Substitutions in a minibinder against a DUF7480 protein

The target was a DUF7480 domain-containing protein from Enterobacterales.

Target sequence: MHKFIIIPLVFLLSGCWHANDPRPVMVNADVSTNAGKLCVKAPDVSDDEYILYVDLFDYKEQKDIATIDFSANPVKLDEKNCLPSPDIQYEVNGKYAYRASTVLQKKQAKKINPHRRTIMATFFIKEVNGEKQAVDALNM

Starting binder: NQILELLREFFTEDEIEPFLKDFQKFLERYQRGELDEETYDELERKINKKHGPEGFRIMMKMQELVEEMAKQAQ

In silico complex, binder last:
């Protein structure tokens, strides 16, 4: 019997949702390959959205194998383009998780929340006709 | 129970109790207004290191589910 699961619900009934909660918005992204390189595309990009950093997790190694930090020079998101990704050699049948942390700069400056997103894609690498392809692996 | 169904998609039975304990700690901090942008970044990294790369995302899904359950209880 997991009595502790009920306690969080009671706390929420006491008015835990505040008008200015800085909780990031968690978003699933589309993943593919473009000319043999990983291509992650974010949905619903705002005009004012910038990438702060990117992480790539390797399930076999059980750790981040690459990180790209853009916080000093944030990269503007464009819904039409692939997000920045690490230039690494993926293993065939490897499983990876891509994560990009972003900010909406105008909302951040006005202290309006939410102004952060975490854009995620979990994928396997398959080899098709001699080329590596990313295949969505979420909930696998 | 929807929360347990969600957890079983990602965790083994032995992993569920430690994760629920950390979720409870998160909700207590949230209720006290102790979470800001920097602490959310730190929490995400800490949770993902301890519970895997989807840990924080699952935690946010659980919060959304609990919030929805609270609305329906009204």
């Amino acid at each position: 019997m997991h009595k502790f699961i009920i306690i969080p619900l009671v706390f929420l009934l006491s008015g835990c949702w505040h008008a200015n909660d800085p909780r990031p918005v968690m978003v699933n992204a589309d993943v593919s390959t473009n000319a043999g390189k990983l291509c992650v595309k974010a949905p619903d990009v705002s005009d004012d959205e910038y990438i702060l950093y990117v992480d790539l997790f390797d399930y076999k190694e059980q750790k981040d194998i690459a990180t790209i930090d853009f916080s000093a020079n944030p990269v503007k998101l464009d819904e039409k383009n692939c997000l920045p990704s690490p230039d690494i050699q993926y293993e065939v049948n490897g499983k990876y998780a891509y994560r990009a942390s972003t900010v909406l700069q105008k909302k951040q400056a006005k202290k309006i929340n939410p102004h952060r997103r975490t854009i995620m894609a979990t994928f396997f690498i398959k080899e098709v006709n001699g080329e590596k392809q990313a295949v969505d692996a979420l909930n696998m | 129970n929807q929360i347990l169904e969600l957890l079983r998609e990602f965790f083994t039975e032995d992993e569920i109790e430690p994760f629920l304990k950390d979720f409870q700690k998160f909700l207590e901090r949230y209720q006290r207004g102790e979470l800001d942008e920097e602490t959310y970044d730190e929490l995400e990294r800490k949770i993902n290191k301890k519970h895997g790369p989807e840990g924080f995302r699952i935690m946010m899904k659980m919060q959304e589910l609990v919030e929805e359950m609270a609305k329906q209880a009204q």

Every structure and binding outcome here was computed rather than measured.

With Y30I+E67P, the mutant was predicted to bind far worse than its parent, the starting design. Binder Y30 had hydrogen bonded to target D21, and binder E67 had formed a salt bridge with target R23. The mutant could not be placed reliably on the target. Isoleucine lacks the hydroxyl and proline probably disrupted helix 4, so either could have been responsible.

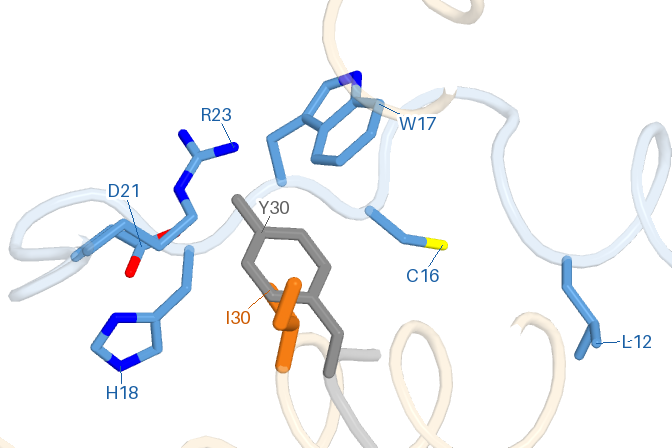
Y30I near target W17, H18 and D21, with the old side chain gray, the new one orange and target residues blue. These views use one predicted model apiece and draw its polar contacts as dashes; some don't hold up in repeat predictions, and the text doesn't count them.

Applied to the parent, Y30A+R57I strongly disfavored predicted binding, and no convincing complex emerged. It removed the tyrosine facing target D21 along with the long arginine that lay against target M26 and M120. The two losses could not be weighed separately.

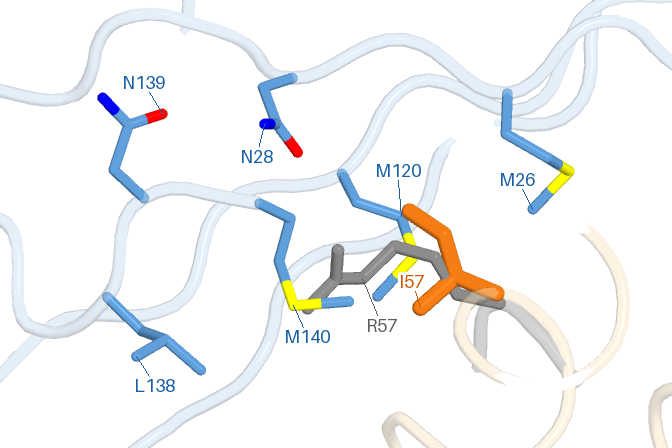
R57I near target M26, N28 and M120.

For Q31Y+R45K, predicted binding held about level, and the parent was kept. The tyrosine rested on target L13, where glutamine had only grazed nearby residues, and the lysine avoided the arginine's close approach to the positive target R99. However, helix 4 lost contacts with target R23 and L13, perhaps cancelling any benefit.

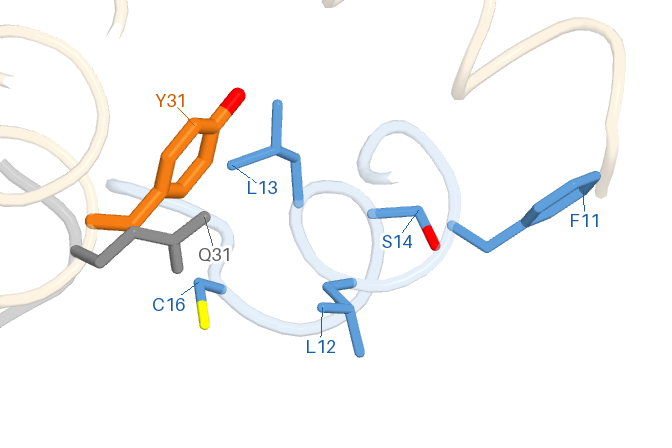
Q31Y beside target F11, L12 and L13.

Carrying Y40W+Q63E, the binder was expected to bind much less readily. Binder Y40, in helix 3, had lain along target P22, R23 and P24 while hydrogen bonding to D21, and binder Q63 had hydrogen bonded to target R23. The mutant's position was uncertain, but a larger ring without the hydroxyl may have fitted this loop poorly.

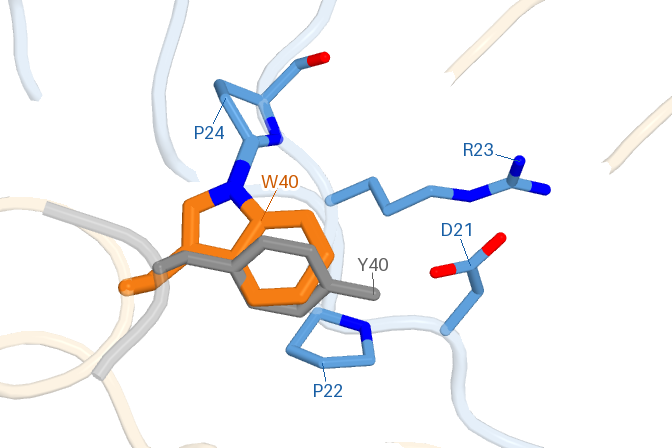
Y40W at the target loop from D21 to P24.

The parent was also by far the better predicted binder when set against D36Y+P53V. Binder D36 had only brushed target P22, whereas binder P53, in the loop before helix 4, had nestled against target F57, Y59 and A97. I suspected the loss of the proline's compact, rigid ring, though there was no dependable complex to inspect.

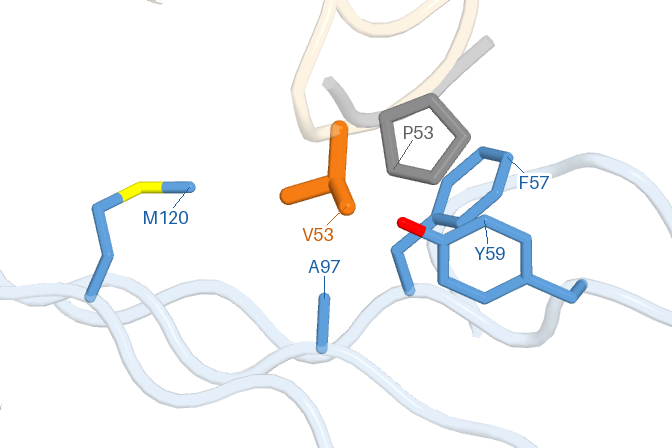
P53V facing target F57, Y59 and A97.

Introducing Y40L+R45L weighed heavily against predicted binding and left the docking unresolved. Leucine at binder position 40 could supply neither the broad ring against the target loop nor the hydrogen bond to target D21. Any relief from removing the charge of binder R45 near target R99 was evidently insufficient.

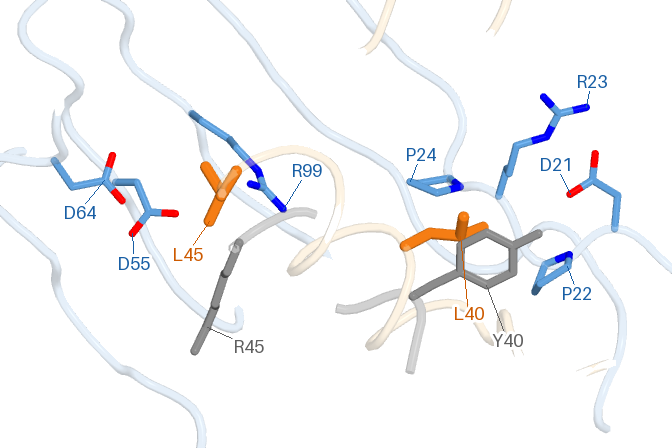
Y40L+R45L with target D21 to P24, D55 and R99.

For E37A+E67K, predicted binding improved, and this mutant became the parent. Alanine gave up the glutamate's hydrogen bonds to target Q108 and H115 and its salt bridge to R116, while lysine lost the bridge to target R23 and found no lasting partner. Elsewhere, binder D41 gained packing and a hydrogen bond with target Y53, and binder E44 a hydrogen bond with target T118. Helix 3 may have seated better on the target's strands, although helix 4 shed some packing and neither substitution was tested alone.

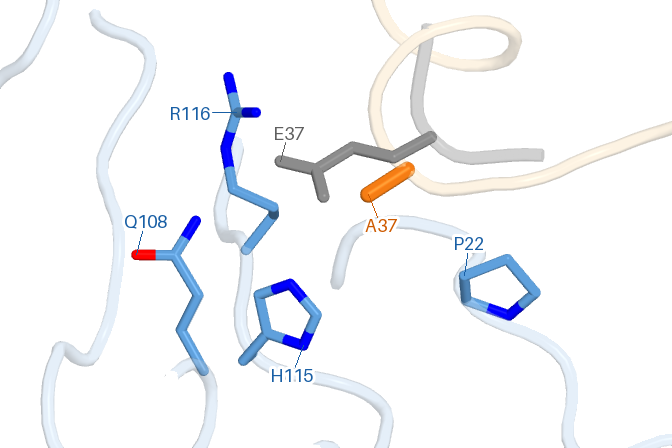
E37A near target Q108, H115 and R116.

With Q31W+M69I, the binder was predicted to bind less readily. Binder position 31 exchanged target L13 for L12, and position 69 stayed out of the interface. Binder R57 and Q63 even gained packing, so the contacts did not explain the decline.

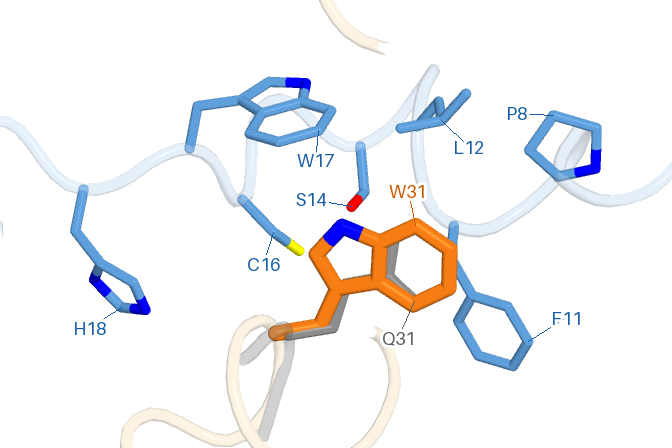
Q31W near target F11, L12 and W17.

L27V+R57D fell far behind the parent in predicted binding. Valine reached target L12, but aspartate lost the arginine's hydrogen bond to target N28 and most of its contact with M120. The bond from binder E54 to target T122 also disappeared. A short, charged side chain was plausibly a poor match for this methionine-rich surface.

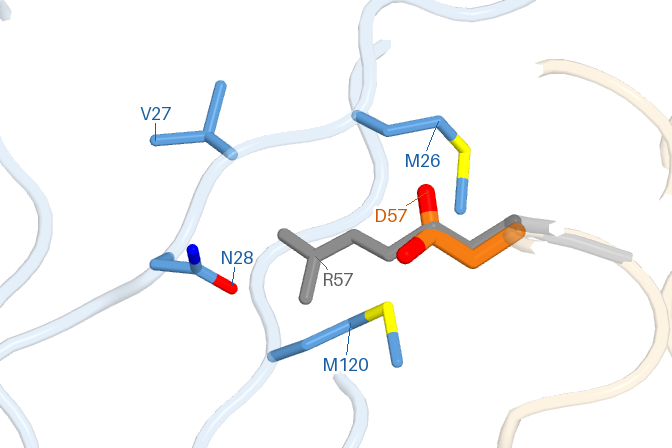
R57D facing target M26, N28 and M120.

Applied to the parent, F56V+A70T was neutral for predicted binding and was not retained. Binder F56 had covered target P24 and M26; valine met target M120 instead, and threonine met target W17. The binder shifted, losing contacts with target T122 and R23 but making hydrogen bonds to target Q108, S101 and D64, which may have compensated.

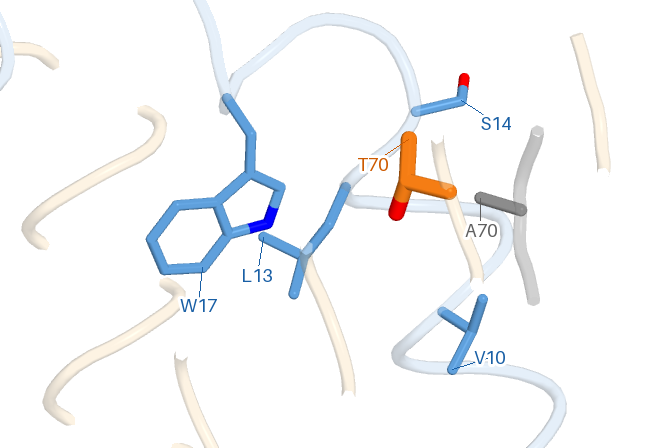
A70T near target L13, S14 and W17.

Predicted binding held with L27I+R57K, leaving the parent in place. Isoleucine settled against target L13, while lysine lost the bond to target N28 but lay across M26 and M120. This suggested that a long, positive side chain suited binder position 57. The bond from binder E54 to target T122 vanished here too, so its loss alone was unlikely to explain the aspartate mutant.

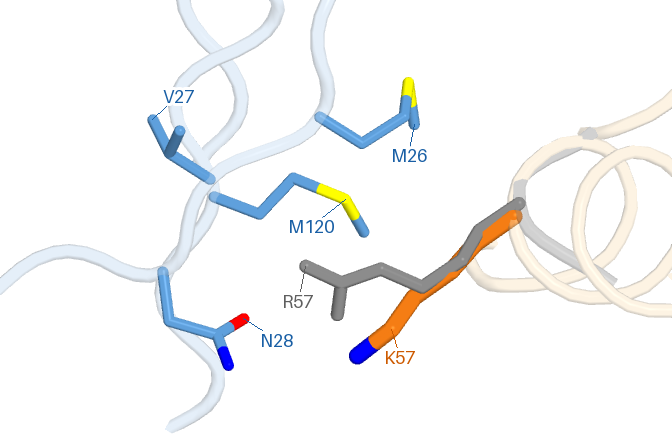
R57K beside target M26, N28 and M120.

Bearing E17T+Q31Y, the binder was expected to bind as before, and neither substitution was kept. Binder position 17 only skimmed target H2 with either side chain. The tyrosine traded glutamine's packing on target L13 for glancing contacts, so the ring again seemed to offer little.

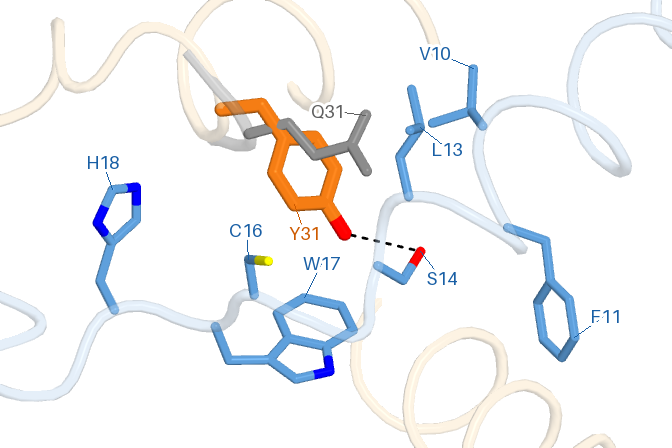
Q31Y near target L13, S14 and C16.

Against L27W+M60Q, the parent remained the better predicted binder. Tryptophan scarcely reached the target, like the leucine before it, and glutamine kept the methionine's contact with target R23 while adding M26. These contacts gave no clear reason for the loss.

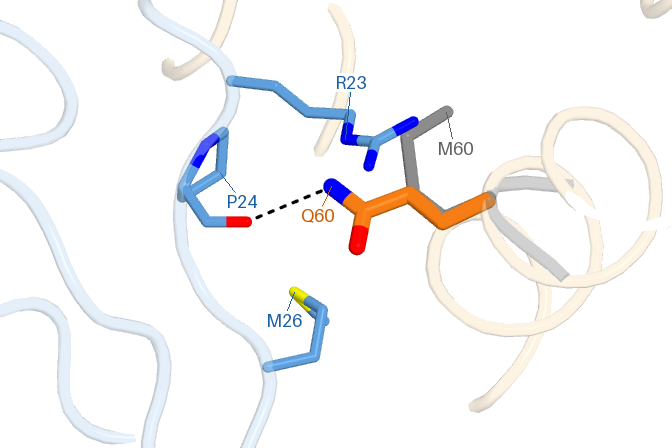
M60Q beside target R23, P24 and M26.

The pair E44G+M60N disfavored predicted binding. Glycine removed the salt bridge to target R99 and the hydrogen bond to T118, and may have loosened helix 3. Asparagine made a backbone hydrogen bond with target R23, but binder Q63 lost its own bond there. New bonds from binder E38 to target Q108 and H115 apparently did not make up the difference.

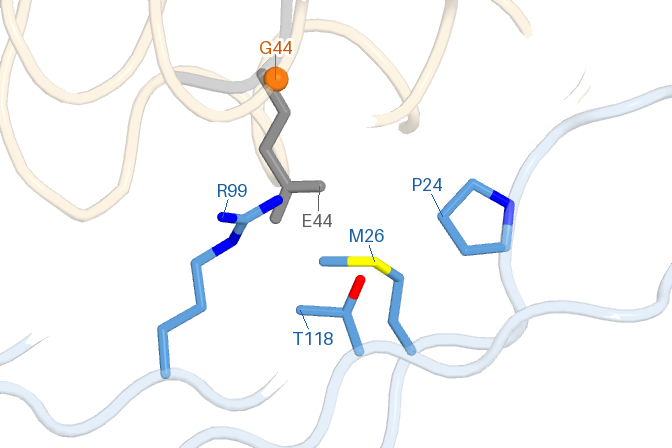
E44G facing target R99 and T118.

For E64D+A70E, predicted binding improved, and both substitutions passed into the new parent. Aspartate kept the salt bridge to target R23 with less packing. Where alanine had hardly reached the target, glutamate lay against target L13 and W17 and hydrogen bonded to W17 and the G15 backbone. Binder Q63 also gained contact with target W17, and binder M60 a backbone hydrogen bond with target R23. The glutamate's reach looked the likelier cause, though it was not isolated.

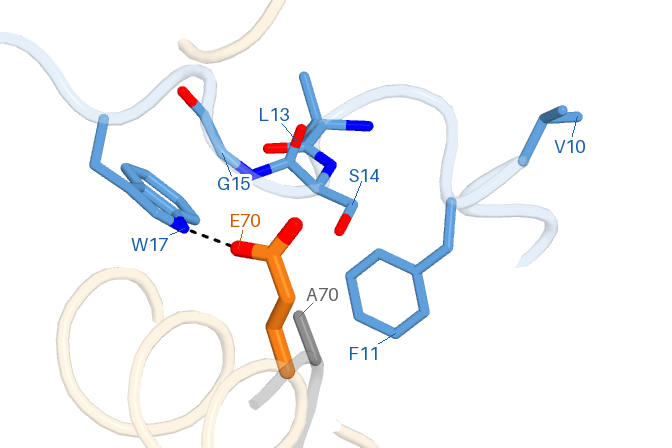
A70E with target L13, G15 and W17.

Carrying E42R+K71R, the binder was predicted to bind much as before, and the parent stood. Neither position engaged the target consistently before or after, which probably explained why even a charge reversal was tolerated.

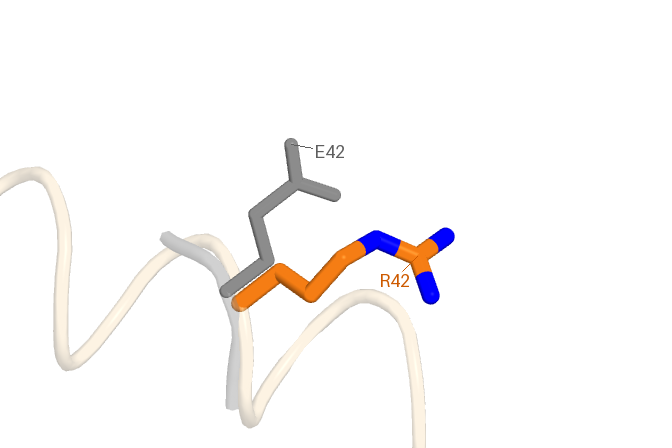
E42R, with no target residue close enough to draw.

I16A+K71R matched the parent in predicted binding and was not adopted. Both positions remained outside the interface, and trimming the isoleucine in helix 2 carried no evident cost in this pairing.

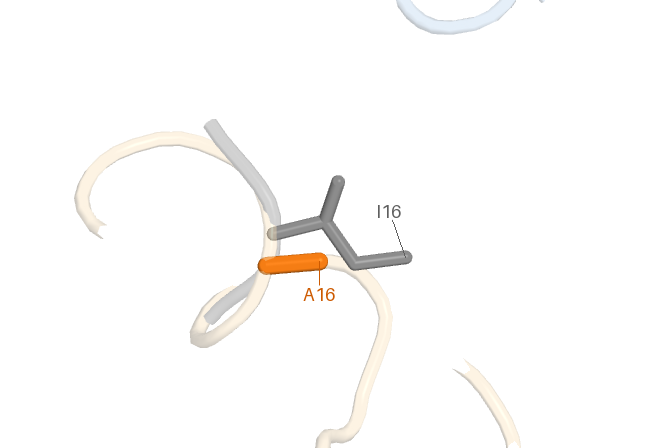
I16A, with no target residue within drawing distance.

Applied to the parent, N1Y+Y40K sharply disfavored predicted binding, leaving no trustworthy placement. Binder N1 had made no sustained contact, so suspicion fell on Y40. Lysine could in principle pair with target D21, but charge was apparently no replacement for a ring spread along the loop.

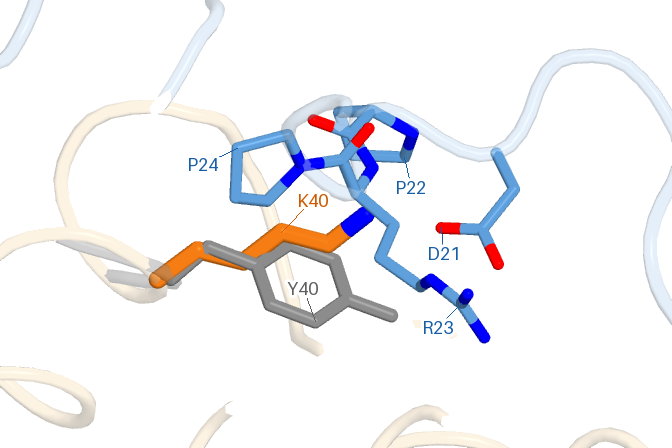
Y40K laid onto the parent's pose, beside target D21 to P24.

For Y30S+Q63L, predicted binding worsened. Binder Y30 had rested against target W17, H18 and D21, with backbone hydrogen bonding to H18, whereas serine only grazed W17. Leucine touched target W17 and R23 but lost glutamine's hydrogen bond to R23. Binder Y40 also lost its bond to target D21, which paired with binder K67 instead, suggesting a disturbance across the loop.

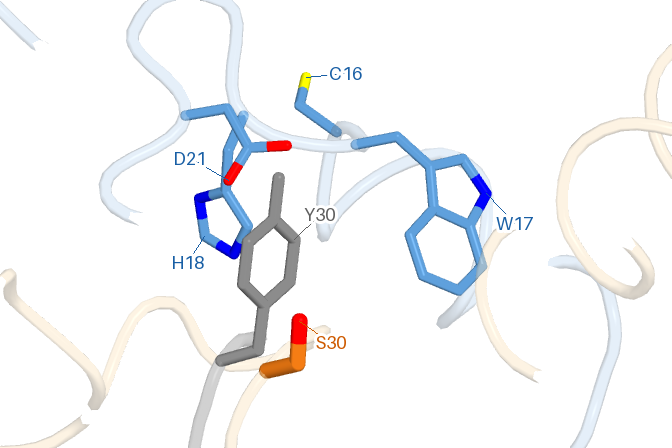
Y30S near target W17, H18 and D21.

The best design was therefore E37A+E64D+E67K+A70E, predicted to bind far better than the start and with a confidently modelled interface.

Final binder: NQILELLREFFTEDEIEPFLKDFQKFLERYQRGELDAETYDELERKINKKHGPEGFRIMMKMQDLVKEMEKQAQ

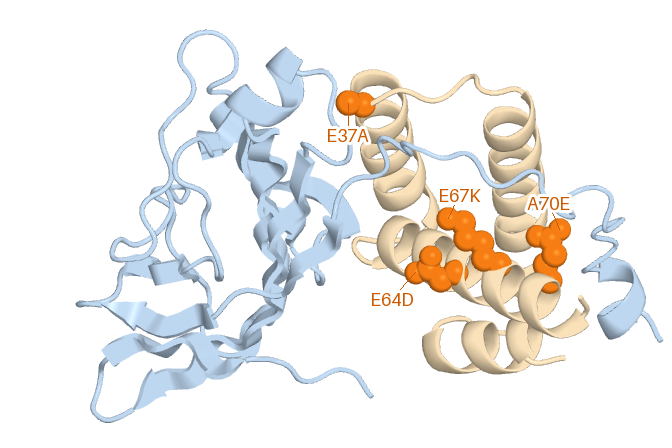
The final complex, with the target pale blue, the binder pale orange and the substituted side chains as orange spheres.

The predictions favored a binder that held both the target's loop from L13 to P24 and the neighboring strands. On the loop, they favored tyrosines at binder positions 30 and 40, each combining ring packing with hydrogen bonding. Binder M60, Q63 and an acidic residue at 64 surrounded target R23, and glutamate at binder position 70 reached target G15 and W17. On the strands, they favored acidic binder residues at 41 and 44 opposite target R116 and R99, proline at 53 against target F57 and Y59, and arginine or lysine at 57 over target M120. Binder F56 covered target P24 and M26, though valine was tolerated in a shifted complex.

Because substitutions came in pairs, these preferences remained inferences. The predictions argued against replacing either tyrosine, losing P53, putting glycine at 44 or a short side chain at 57, and placing proline within helix 4. Larger aromatics at binder positions 27 and 31 brought no gain. Nor was every salt bridge worth keeping, since predicted binding improved when the glutamates at binder positions 37 and 67 were replaced together.